User: What surface does this minibinder cover on its target, 5-formyltetrahydrofolate cyclo-ligase from Bacillaceae?

Target: MDSKETLRNKMKKKLSSLSLEEKIEIEKTLYNHLFSSTNWKQADVIATTISKGIEWDTGPIIENAWKQGKQIALPKCYPEKADLKFYTFESYEQLETVYYGLLEPAPDKTVLITPEQIDLVLVPGLVFDQKRFRVGHGGGYYDRFLAHYTGDTMSLASVNQIIDTIPVESFDIPVDQLITNDQKKPSL

Starting binder: PRAWIEDVAAALSDRYGVTLAKERGDDGDSDRYRLTMLDTEFSFDADDFPSPEDYAAYVQILAQ

Predicted starting complex, target first:
Amino acid sequence: MDSKETLRNKMKKKLSSLSLEEKIEIEKTLYNHLFSSTNWKQADVIATTISKGIEWDTGPIIENAWKQGKQIALPKCYPEKADLKFYTFESYEQLETVYYGLLEPAPDKTVLITPEQIDLVLVPGLVFDQKRFRVGHGGGYYDRFLAHYTGDTMSLASVNQIIDTIPVESFDIPVDQLITNDQKKPSL
Amino acid sequence: PRAWIEDVAAALSDRYGVTLAKERGDDGDSDRYRLTMLDTEFSFDADDFPSPEDYAAYVQILAQ
């Protein structure tokens, strides 16, 4: 069984090799399946990210949410307590530019949302298994947040990101649903 | 070598809780680095990031 680091490196390479056309086609199917899902339709407050690089583009997800009258919340990390906090996001004017052009919610222009106010969290991930466990991009901020979050969770995953089994540790929390680009099985 | 890496790492350290240590990667022309965030370690070559903006985006993806 490959280590989490080996899985991350292999998947990052695979995703970065997608042509623009292939990526757009996968994203189109992911969005259709996401927006058709019950948990998306029923959610009023959705936590997501501003996507970068090899990540699936969250821009169309955010725009769809706004057109449907849903609220978007964006994360900011607080390393001192290993905390991830979410803030309202109603327009791109509420972002502040930090070092090297990064965008984050400006706390003085946004409203902190508690985990109990969030109906659905779209959890970023890089590799997933058949039991919906994930290997994140990440340094562990989402894993710590999910330990205390009791609402619904989803991840977007192309079929190429789903393998039979990942190495799972006792504190790992699977997402409630994977939205996929498989036409016969749109979610797992 | 990427002369900007130390400056970018210092700028991002407090904001995202990341530490960067240089390793010998050693029989080639590129340096290797170990990034630590919340008890998770990631290894990379300096050449994996063409620009400060690419490294910064990577760190933000790890955090969020």

Expert: It covers a glycine-rich target loop, H137 to G140, the neighboring Y141 and R144, a largely hydrophobic patch around Y99, Y100 and L102, and the charged K52 and E55. Every structure and binding verdict here is computed, not measured. Residues belong to the binder unless I assign them to the target.

User: Does binding survive V to L at position 8, F to S at 42 and E to F at 53 intact?

Expert: No, it is predicted to weaken, so the start remains the running best. Positions 8 and 53 still meet target Y100, but the small S42 gives up phenylalanine's packing against target R8, G138 and G139. That may be the cost, despite a new hydrogen bond from T40.

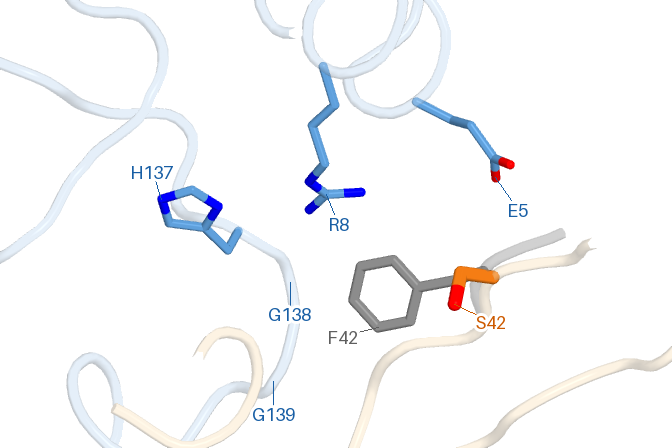
F to S at position 42 near target R8, G138 and G139, with the old side chain gray, the new orange and target residues blue. Throughout, dashed lines are the polar contacts of just the one model drawn; only those that persist from model to model count as bonds in the text.

User: How would D to M at position 14, A to L at 56 and L to F at 62 change the interaction?

Expert: It would weaken greatly, with no reliable pose predicted. A56 sits against target Y100 and L102, and L62 against target H137, so larger side chains may crowd either site.

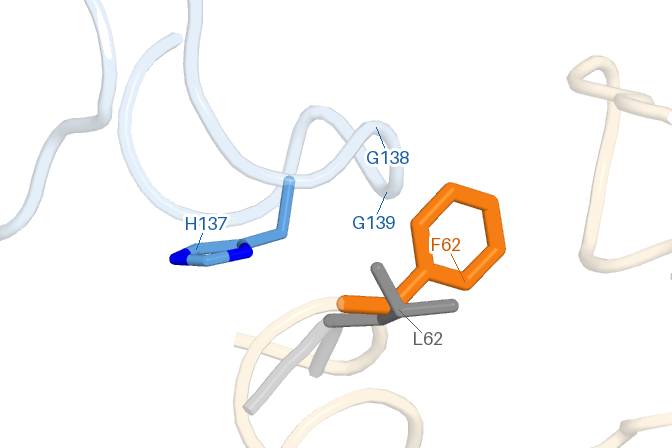
L to F at position 62, beside target H137, G138 and G139.

User: Is the binder worse than the running best after D to V at position 14, L to Y at 38 and A to G at 63?

Expert: Yes, it is predicted to bind far worse and cannot be placed confidently. L38 and A63 both rest on target Y141. Tyrosine may fit poorly there, while glycine removes a contact and may loosen the binder's second helix.

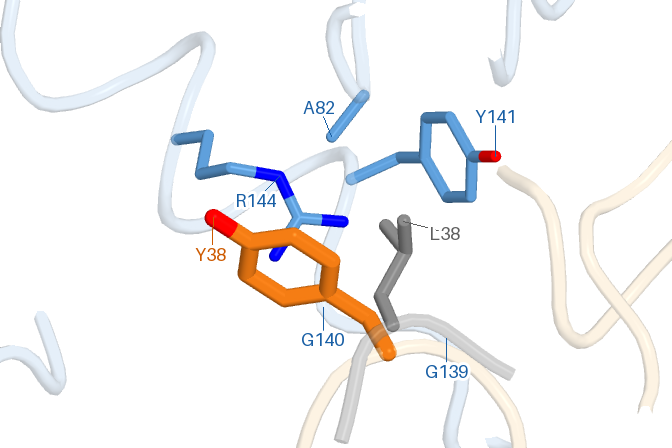
L to Y at position 38, among target A82, Y141 and R144.

User: Good or bad for binding: T to N at position 40, I to L at 61 and Q to H at 64?

Expert: Good, by prediction, and all three carry forward. Where threonine only grazes the target, N40 hydrogen-bonds to the backbone of target G138 and G139. H64 trades target P75 and Y142 for target T49, P124 and E55, hydrogen-bonding to the last. L61 stays against target E55 and H137. The new polar contacts plausibly help, though no mutation is tested alone.

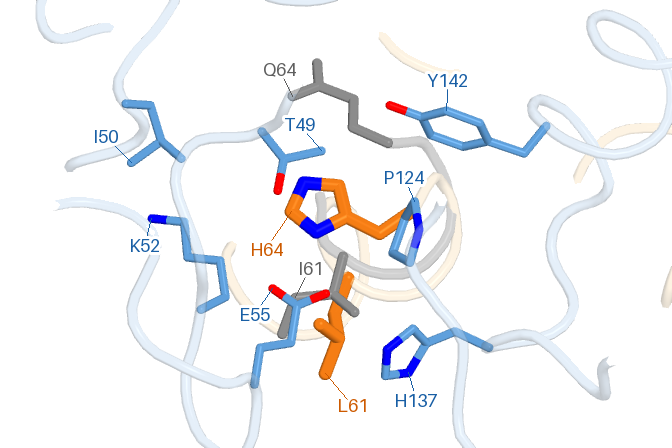
Q to H at position 64 and I to L at 61, with target T49, E55, P124 and H137.

User: What's the binding verdict on A to K at position 11, R to V at 15 and G to S at 25?

Expert: Indifferent: no real change is predicted, so the running best stands. V15 loses arginine's salt bridge to target E104, but escapes the like charge of target K76 and meets target Y99. These effects may cancel. K11 adds contact with target Y100, while position 25 stays out of the interface.

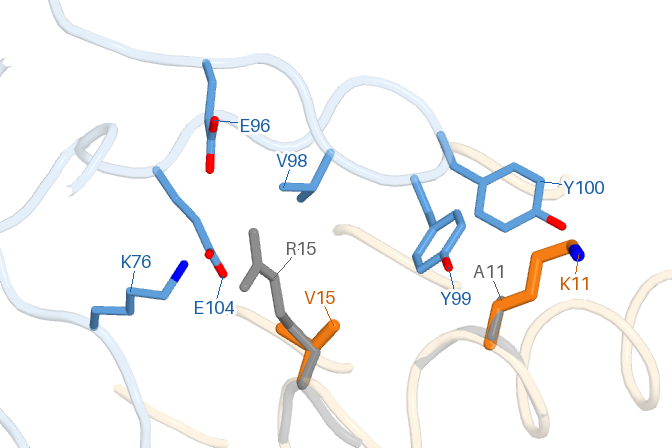
R to V at position 15 and A to K at 11, near target K76, Y99, Y100 and E104.

User: Would the variant with M to D at position 37, E to D at 53 and L to F at 61 bind less well than the running best?

Expert: Yes, far less well in the prediction, which finds no dependable pose. Aspartate puts a charge where M37 lies against target G139 and Y141, and phenylalanine may overfill the space by target E55 and H137.

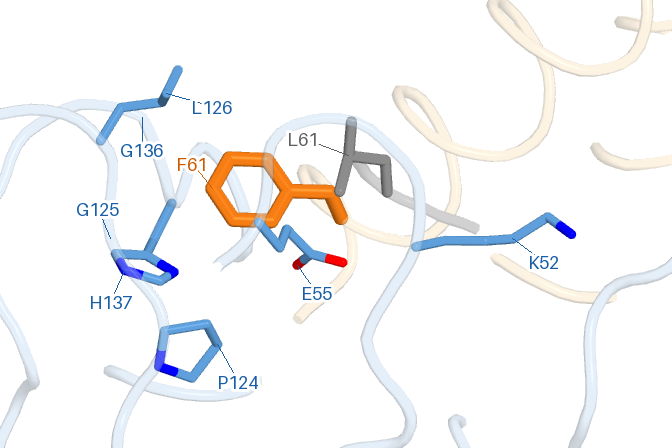
L to F at position 61, near target K52, E55 and H137.

User: Does binding survive D to E at position 7, F to H at 42 and A to E at 57 intact?

Expert: Yes, and predicted binding improves, making this the running best. H42 keeps a ring against target G138 and adds a hydrogen bond to its backbone, although N40 loses its own bond there. E57 now lies against target K52, where its negative charge may help. E7 only brushes target Y100.

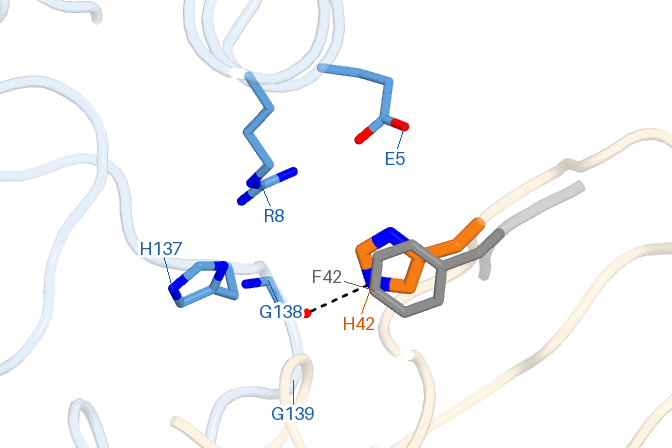
F to H at position 42, beside target R8, G138 and G139.

User: How would D to V at position 14, R to I at 15 and Q to Y at 60 change the interaction?

Expert: The modelled interaction would weaken. I15 forfeits the salt bridge to target E104, Y16 loses its hydrogen bond to that residue, and Y60 touches target K52 without glutamine's hydrogen bond. Extra packing apparently fails to repay these polar losses.

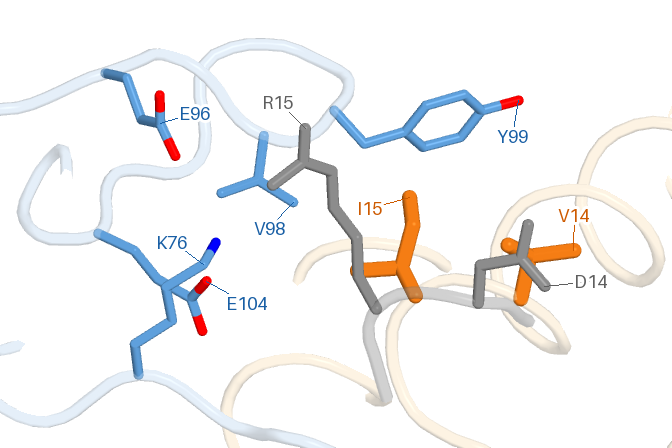
R to I at position 15 and D to V at 14, with target V98, Y99 and E104.

User: Is the binder worse after A to W at position 56, E to R at 57 and Q to F at 60?

Expert: Yes, it is expected to bind far worse. W56 spreads across target V98, Y99 and Y100, perhaps displacing the first helix, since V8, L12 and R15 lose contacts there. R57 leaves target K52, and F60 lacks glutamine's hydrogen bonds to target K52 and L103.

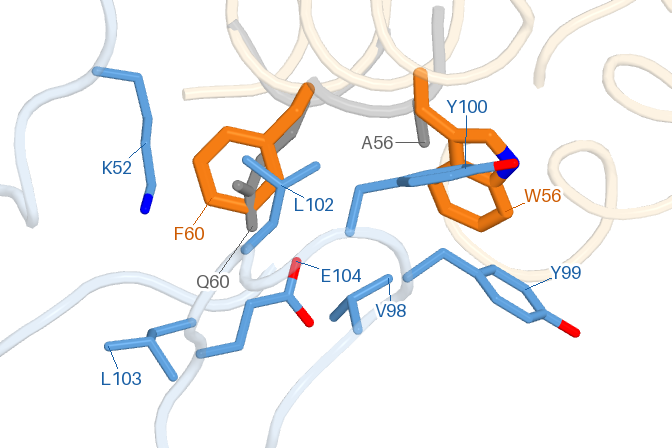
Q to F at position 60 and A to W at 56, near target K52, Y99, Y100 and L102.

User: Good or bad for binding: R to V at position 15, S to D at 43 and H to R at 64?

Expert: Bad, as computed. R64 gains a salt bridge to target E55 and hydrogen bonds to target T49 and I50. However, Q60 loses its bond to target K52, V15 cannot pair with target E104, and D43 makes no lasting contact. These mixed changes don't clearly explain the decline.

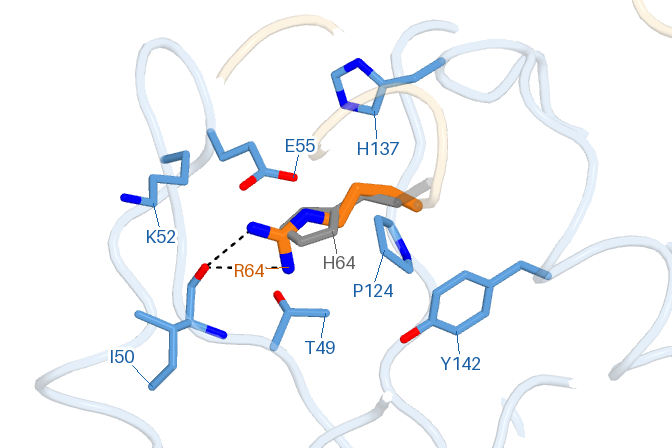
H to R at position 64, among target T49, I50, E55 and P124.

User: What's the verdict on L to E at position 38, D to E at 39 and L to F at 61?

Expert: Unfavorable: much weaker predicted binding, with no trustworthy pose. Although target R144 is close, glutamate probably replaces leucine poorly against target A82 and Y141. F61 also appears again in a sharply weaker variant, so it may share the blame.

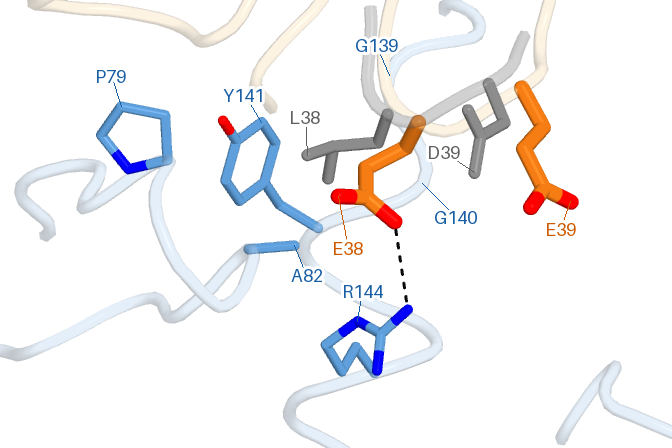
L to E at position 38 and D to E at 39, near target A82, Y141 and R144.

User: Would the variant with S to L at position 13, M to L at 37 and A to Y at 63 bind less well?

Expert: Yes, far less well, by prediction. L37 keeps methionine's partners, and L13 has no stable contact. Y63 reaches target C77 as well as Y141, while Y16 loses its backbone hydrogen bond to target Y141, suggesting that the added ring crowds this corner.

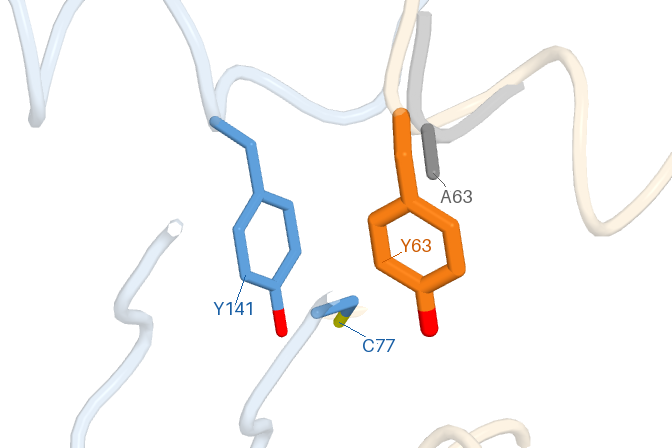
A to Y at position 63, beside target C77 and Y141.

User: Does binding survive N to Q at position 40, H to Q at 42 and L to H at 62 intact?

Expert: No, modelled binding weakens. Positions 40 and 42 lose their hydrogen bonds to the backbone of target G139 and G138, and Q42 turns to target R8 and N9. Bonds to the glycine loop may be worth more than these replacements, though A63 also loses contact with target Y141.

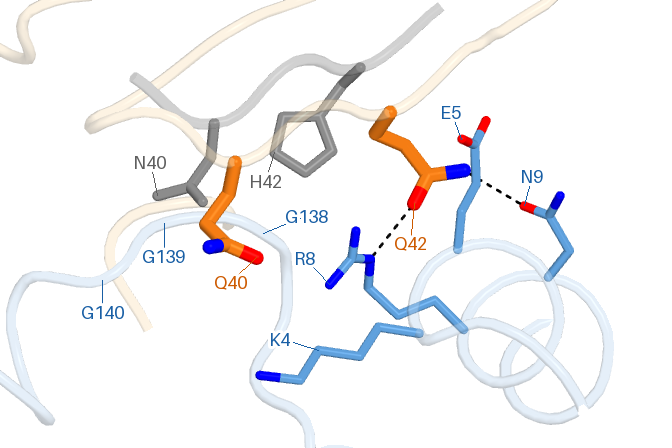
H to Q at position 42 and N to Q at 40, with target R8, N9, G138 and G139.

User: How would R to A at position 15, L to K at 38 and A to K at 56 change the interaction?

Expert: It is predicted to weaken sharply, leaving the pose uncertain. Alanine cannot keep the salt bridge to target E104, K38 would bring like charge toward target R144, and K56 would put charge against target Y100 and L102. Any of these could contribute.

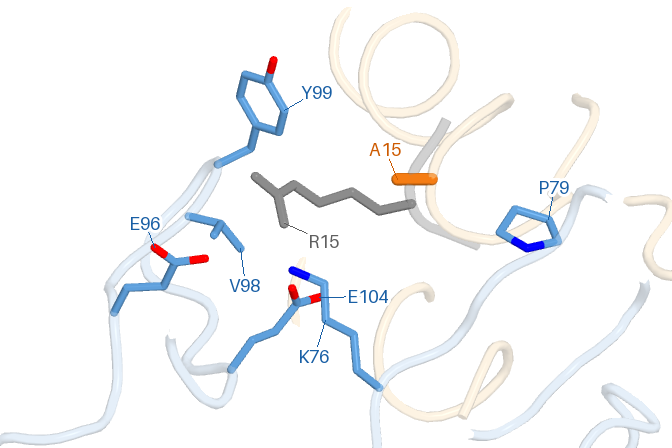
R to A at position 15, overlaid on the earlier design's pose, near target K76, Y99 and E104.

User: Is the binder worse after N to L at position 40, E to K at 53 and L to F at 62?

Expert: Yes, far worse in the prediction, with no convincing placement. Leucine cannot make asparagine's side-chain hydrogen bond to target G139. Both rounds containing F62 fare badly, hinting that its ring fits poorly beside the glycine loop.

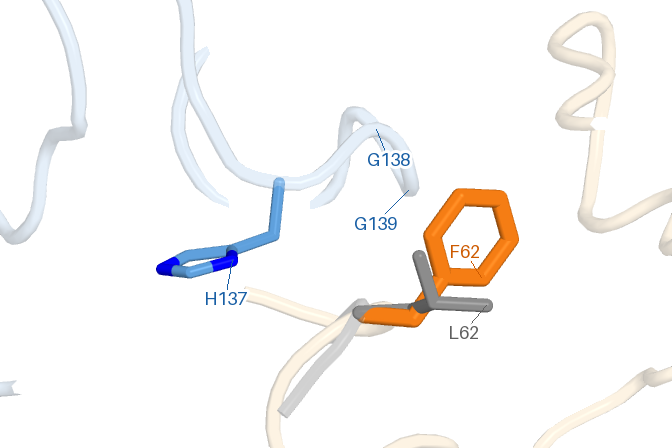
L to F at position 62, near target H137, G138 and G139.

User: Good or bad for binding: V to Y at position 8, Y to W at 16 and H to Y at 42?

Expert: Bad, as modelled. All three keep their partners, but Q60 loses its hydrogen bond to target L103, and A63 leaves target Y141. The larger rings may shift the second helix.

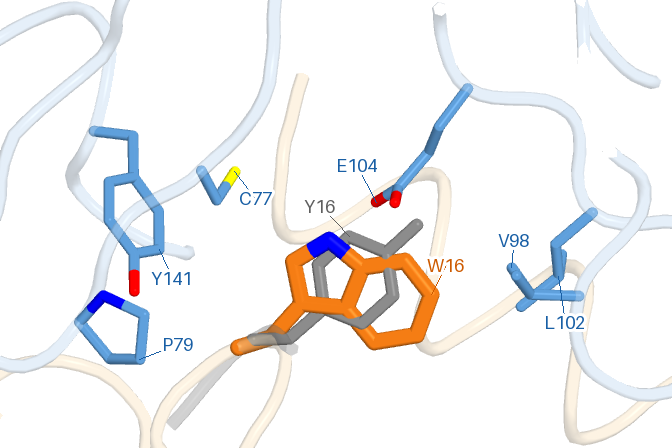
Y to W at position 16, among target C77, L102, E104 and Y141.

User: What's the verdict on D to G at position 14, R to V at 15 and Y to F at 55?

Expert: Favorable: stronger predicted binding, so these carry forward. V15 stays on target Y99, shedding both the salt bridge to target E104 and the repulsion from target K76. G14 only skims target P79, and F55 has no persistent target contact. Since V15 also occurs in unchanged and weaker variants, the contacts don't settle what helps.

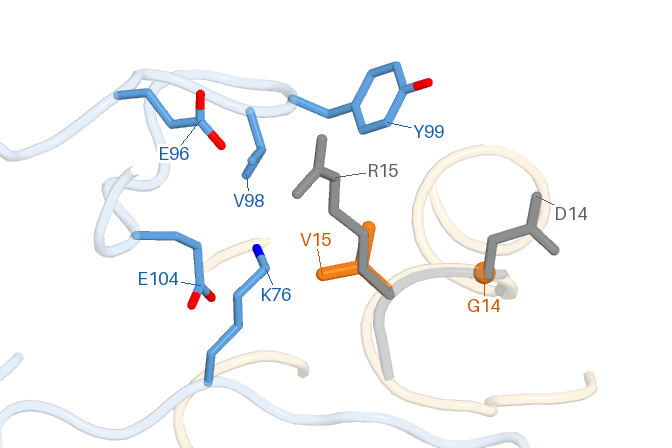
R to V at position 15 and D to G at 14, near target K76, Y99 and E104.

User: Which design is best overall?

Expert: That last one, predicted to bind far better than the start. It combines N40, L61 and H64, then E7, H42 and E57, then G14, V15 and F55.

Final binder: PRAWIEEVAAALSGVYGVTLAKERGDDGDSDRYRLTMLDNEHSFDADDFPSPEDFAEYVQLLAH

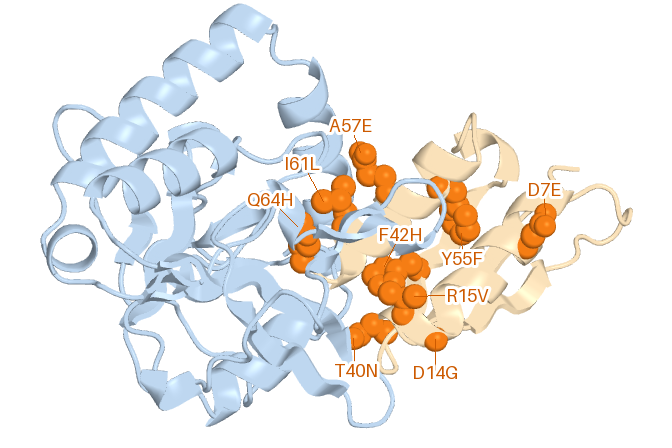
The final complex, with the target pale blue, the binder pale orange and side chains that differ from the start as orange spheres.

User: What does this target want from a binder?

Expert: The predictions favor hydrogen bonds to the target's glycine loop, whose lack of side chains leaves its backbone accessible. N40, H42 and the backbone of L62 supply them. Nonpolar M37, L38 and a small A63 surround target Y141, while V8, A11, L12, V15, P52 and a small A56 cover the patch of target Y99, Y100 and L102. Y16 and Q60 combine packing with hydrogen bonds to target E104. Around target K52 and E55, the favored set is an acidic E57, an aliphatic L61 and a hydrogen-bonding H64.

Because mutations come in groups, single-position lessons are inferences. Still, the predictions favor avoiding bulk at 56 and 63, phenylalanine at 61 and 62, aromatic rings at 60, charge at 37 and 38, and replacements at 40 and 42 that give up the bonds to the glycine loop.